User: The target is profilin-1 from Caenorhabditis elegans: MSGWNAYIDTMTAAAPSIKRCAIVGAADGSVWARTEADNVFKASEEELKTFVALFNDVTQVPAKGADIEGVHYVVPRTEESLIFGKKENTGFFAVKTKSAVLIAVYEGPNEVAAQVRKAVESMQTYLNNAGY

The starting nanobody, numbered sequentially, is: QVQLQESGGGLVQPGGSLRLSCAASGFTFDDYWMYWVRQAPEKGLEWVSTISSSGSRTYYKDSVKGRFTVSRDNAKNTLYLQMNSLKPEDAAQYYCAADTREVGWPEYRGQGTQVTVSS

Reply: All structures and binding outcomes here are computed, not measured, and rest on scoring predicted interfaces.

User: What does Trp33→Asp in the binder's CDR1 do?

Reply: It is predicted to bind far worse. Trp33 lies against target Arg77, and with Asp the nanobody cannot be placed reliably. An acid might seem a natural partner for arginine, but the broad aromatic face probably matters more here.

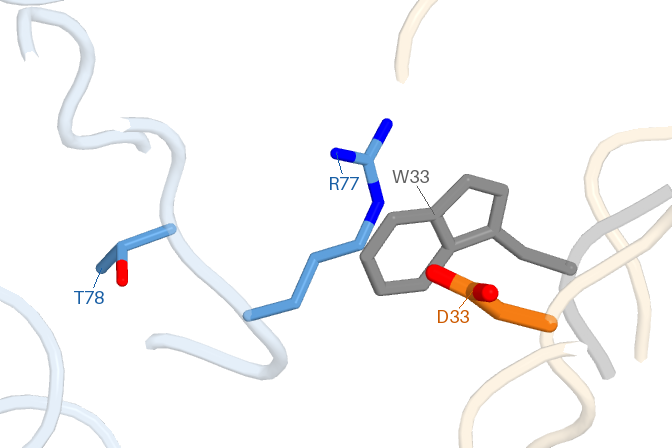
Trp33→Asp near target Arg77 and Thr78, with the old side chain gray, the new one orange and target residues blue. In every panel, a dashed line is a polar contact in that particular model; the description keeps to bonds found in a majority of the models.

User: And Arg101→His/Glu102→Asp in CDR3?

Reply: This design comes out far ahead in the prediction and becomes the running best. His101 keeps the contact with target Asn110 and adds Glu111. Asp102 retains a backbone hydrogen bond to target Arg117 and gains salt bridges to Arg77 and Arg117, despite the target's nearby Glu79. Binder Tyr35 and Thr50 also gain contacts with target Arg77. The shorter acid may fit the arginines better, though neither mutation is tested alone.

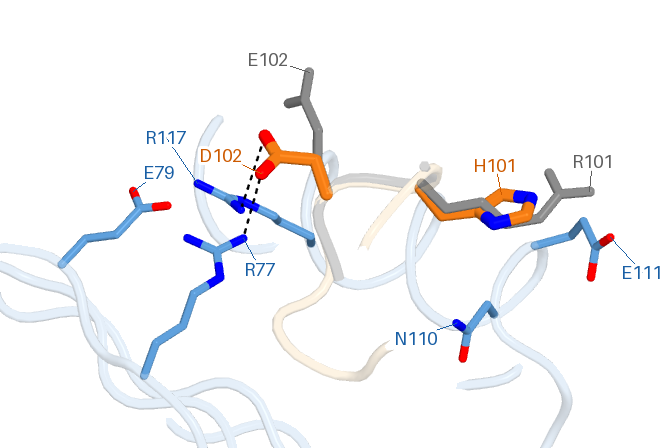
Arg101→His/Glu102→Asp with target Arg77, Glu79, Asn110, Glu111 and Arg117.

User: What about adding Ser52→Asp/Thr100→Glu?

Reply: The pair is predicted to destabilize the complex and is dropped. Neither position, in CDR2 and CDR3 respectively, touches the target consistently before or after. Binder Thr50 loses its packing against target Pro76, but the contacts offer little further explanation.

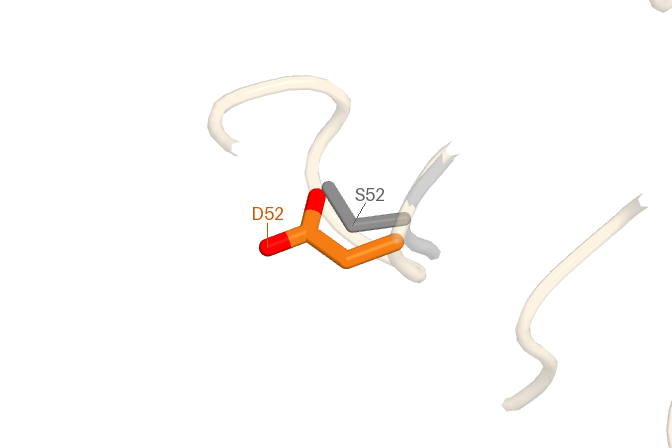
Ser52→Asp, with no target residue close enough to draw.

User: How does Thr100→Glu/Glu107→Asp fare?

Reply: Predicted binding is about the same, so the running best stands. Glu100 makes no lasting contact. In CDR3, Glu107 sits near the like-charged target Glu111, whereas Asp107 hydrogen-bonds to target Asn110, as does the backbone of binder Pro106. Losing the salt bridge between binder Asp62 and target Lys64 may offset those gains.

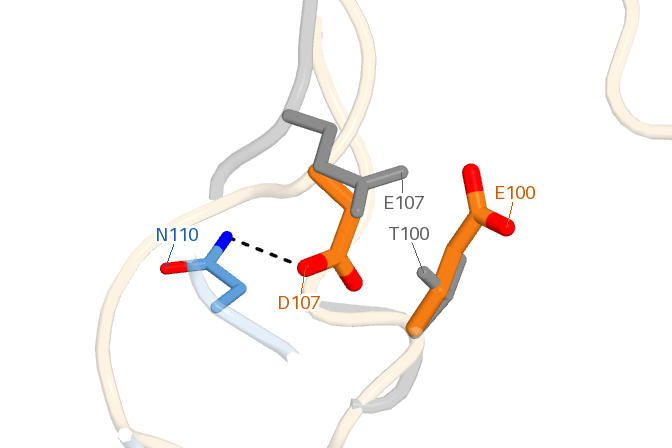
Thr100→Glu/Glu107→Asp with target Asn110.

User: What happens with Leu45→Pro/Lys61→Ala/Asp99→Glu?

Reply: The design is far inferior by the score and is discarded. Glu99 in CDR3 preserves the salt bridge to target Arg77, and framework Ala61 only grazes target Ala63. Binder Tyr35, Thr50 and Tyr59 lose contacts with target Arg77, Pro76 and Thr59, respectively. Position 45 has no stable target contact, but proline could distort its framework strand, making it a plausible culprit.

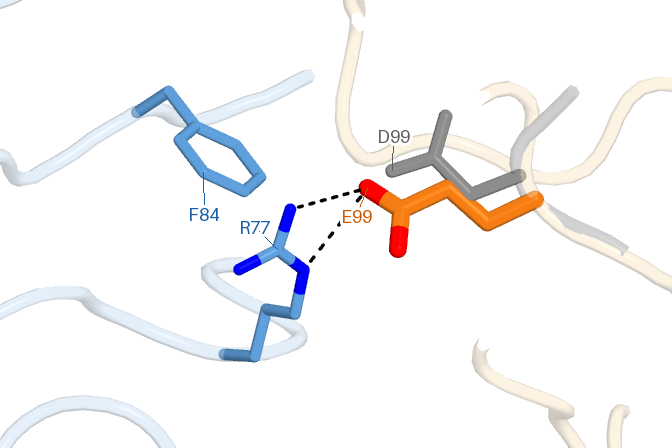
Asp99→Glu with target Arg77 and Phe84.

User: And Ser52→Asp/Asp99→Glu?

Reply: It comes out roughly level in the prediction and is not kept. Position 52 stays off the interface, and either acid at 99 pairs with target Arg77. Binder Tyr35 and Thr50 lose the same contacts as in the previous design, while Asp62 trades its salt bridge with target Lys64 for packing. Glu99 alone therefore seems unlikely to explain that design's large drop.

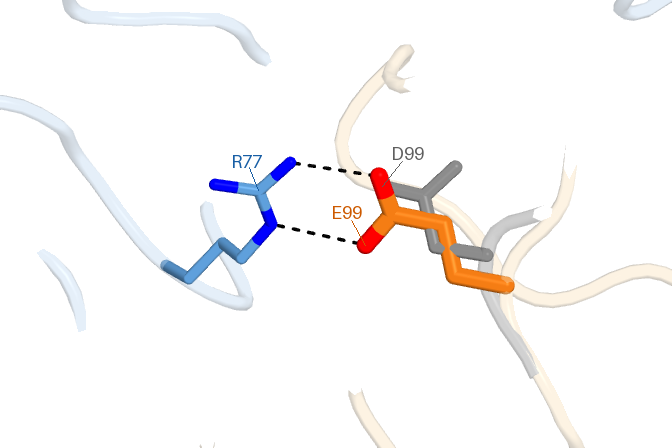
Asp99→Glu beside target Arg77.

User: What about Ser56→Glu/Asp99→Glu?

Reply: This pair is predicted to bind slightly better and joins the running best. Position 56 in CDR2 makes no persistent contact either way, and Glu99 maintains the bridge to target Arg77. Binder Tyr35 again loses its hydrogen bond and Thr50 some packing, so the contacts do not explain the gain.

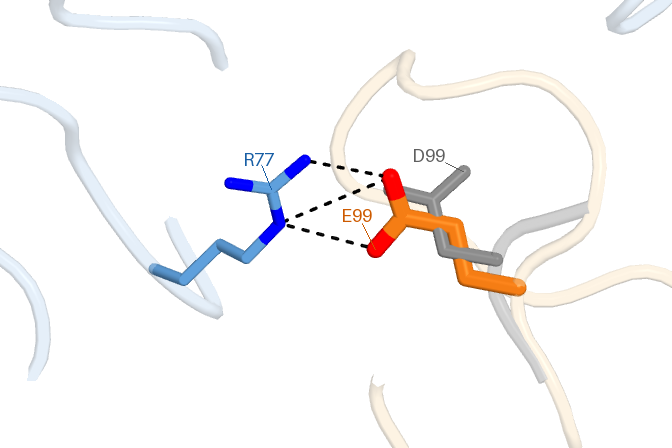
Asp99→Glu and target Arg77.

User: What does Gln93→Leu do on that background?

Reply: It leaves predicted binding essentially unchanged and is not carried forward. Neither side chain at this framework position engages the target. Elsewhere, binder Arg57 gains a hydrogen bond to the backbone of target Thr78, while binder Tyr59 loses touch with target Thr59.

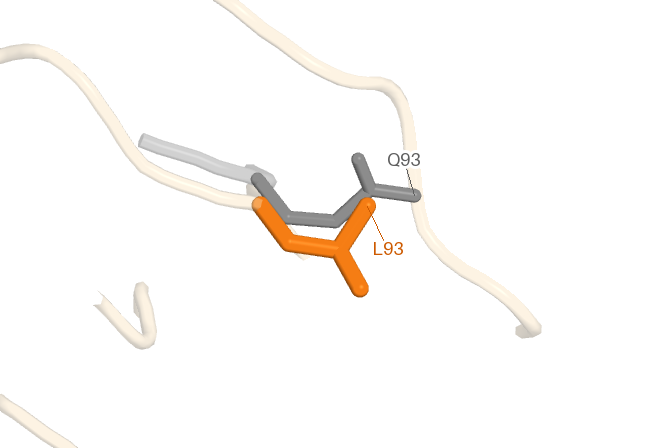
Gln93→Leu, with no target residue within drawing range.

User: And Lys61→Ala/Glu107→Asp/Arg109→Trp?

Reply: By the score it is about even, and the running best stays. In the framework, position 61 only brushes target Ala63 with either residue, and 109 remains off the interface. Asp107 avoids the close approach to target Glu111 but hardly reaches Asn110. Binder Tyr59 again parts from target Thr59.

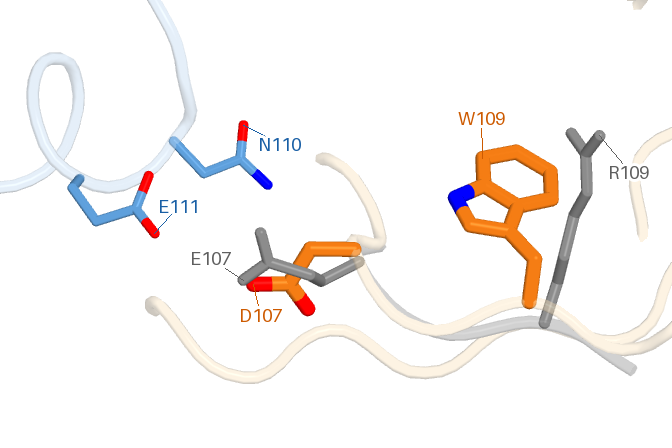
Glu107→Asp/Arg109→Trp with target Asn110 and Glu111.

User: How about Asp30→Ser/Glu107→Asp?

Reply: The prediction is a near tie, so neither mutation is kept. Position 30 in CDR1 has no regular partner before or after. Asp107 exchanges proximity to target Glu111 for packing and a hydrogen bond with Asn110, while binder Tyr59 loses its contact with target Thr59.

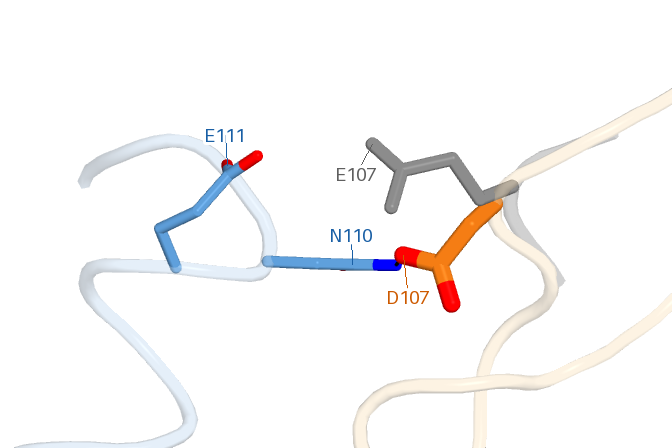
Glu107→Asp near target Asn110 and Glu111.

User: And Gln5→Val/Glu107→Asp?

Reply: It is predicted to bind about as well as the running best, which stands. Framework position 5 remains out of contact. Asp107 again hydrogen-bonds to target Asn110, and binder Tyr59 again leaves target Thr59. An attractive local contact has brought no net gain in any of these Asp107 combinations.

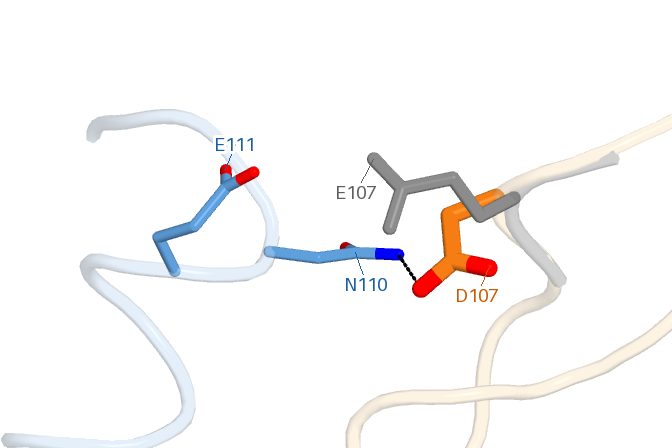
Glu107→Asp alongside target Asn110 and Glu111.

User: What comes of Gln5→Val/Val70→Ile/Arg109→Trp?

Reply: These mutations are predicted to stabilize the complex slightly, giving a new running best. All are framework positions without sustained target contact in either form, so the contacts leave the gain unexplained. Only Ile70 is newly tried, but the other two previously came with different partners, so it cannot take the credit.

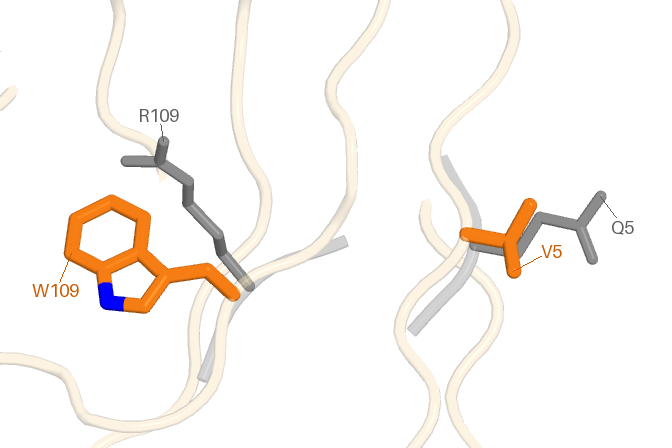
Gln5→Val/Arg109→Trp, with no target residue near enough to show.

User: What about Trp33→Gln/Val103→Ser?

Reply: The design comes out far behind in the prediction and is set aside. Gln33 still touches target Arg77, though without an aromatic ring. Val103 in CDR3 nestles against target Phe93, Asn110, Ala113 and Ala114, whereas Ser103 reaches only Asn110. Binder Asp102 also loses its backbone hydrogen bond to target Arg117, and new contacts elsewhere do not compensate. Small, polar serine probably suits this largely nonpolar patch poorly, although either mutation could drive the loss.

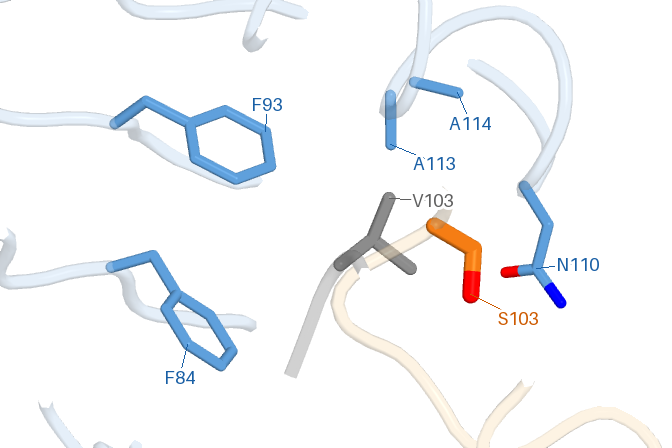
Val103→Ser with target Phe84, Phe93, Asn110, Ala113 and Ala114.

User: And Trp33→Gln/Thr50→Met/Gly104→Met?

Reply: Predicted binding is far worse, and the mutations are dropped. Beforehand, Trp33 and CDR2's Thr50 rest against target Arg77, Thr50 hydrogen-bonds to the backbone of target Pro76, and CDR3's Gly104 skims target Pro76, Arg77 and Phe84. The mutant has no trustworthy placement, so its contacts are unknown. Losing the ring, losing the hydroxyl or crowding the glycine's site could each contribute.

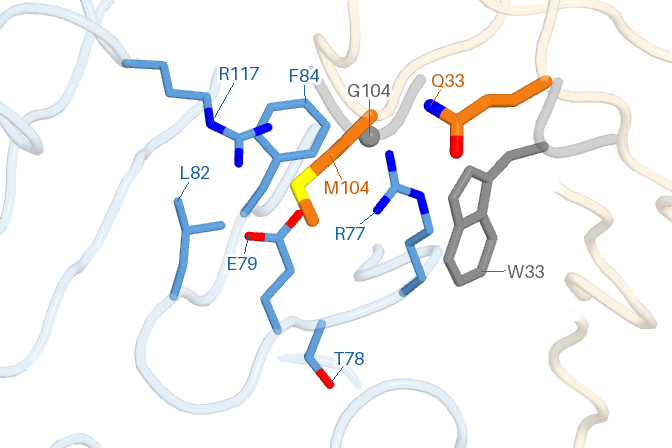
Trp33→Gln/Gly104→Met with target Arg77, Thr78, Glu79, Leu82, Phe84 and Arg117.

User: Which design is best overall?

Reply: It carries Gln5→Val/Ser56→Glu/Val70→Ile/Asp99→Glu/Arg101→His/Glu102→Asp/Arg109→Trp. It is predicted to bind far better than the start, with a confidently modelled interface.

Its sequence is: QVQLVESGGGLVQPGGSLRLSCAASGFTFDDYWMYWVRQAPEKGLEWVSTISSSGERTYYKDSVKGRFTISRDNAKNTLYLQMNSLKPEDAAQYYCAAETHDVGWPEYWGQGTQVTVSS

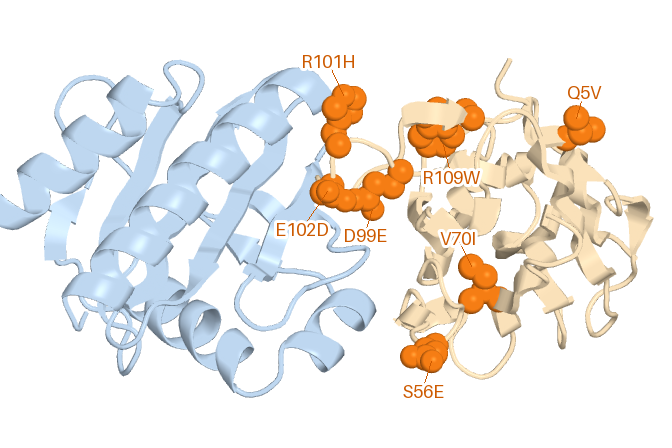
The final complex, with the target pale blue, the binder pale orange and side chains that differ from the start as orange spheres.

User: What does this target want from a binder?

Reply: The predictions favor surrounding target Arg77 with an aromatic face at binder position 33 and an acid, Asp or Glu, at 99. They also favor His101 with Asp102, the pair behind the largest gain, although Asp102 shows only its backbone hydrogen bond to target Arg117 in the final model.

Binder Val103 supplies a nonpolar side chain for target Phe93, Ala113 and Ala114. The binder's aromatic Tyr35, Trp47, Tyr59 and Trp105 cover the surface around target Pro62 and Pro76, while its Thr50 and Asp62 hydrogen-bond to the target backbone.

The predictions disfavor replacing Trp33 with a smaller polar residue. Pro45, Ser103, Met50 and Met104 also look best avoided, though each appears only alongside other mutations.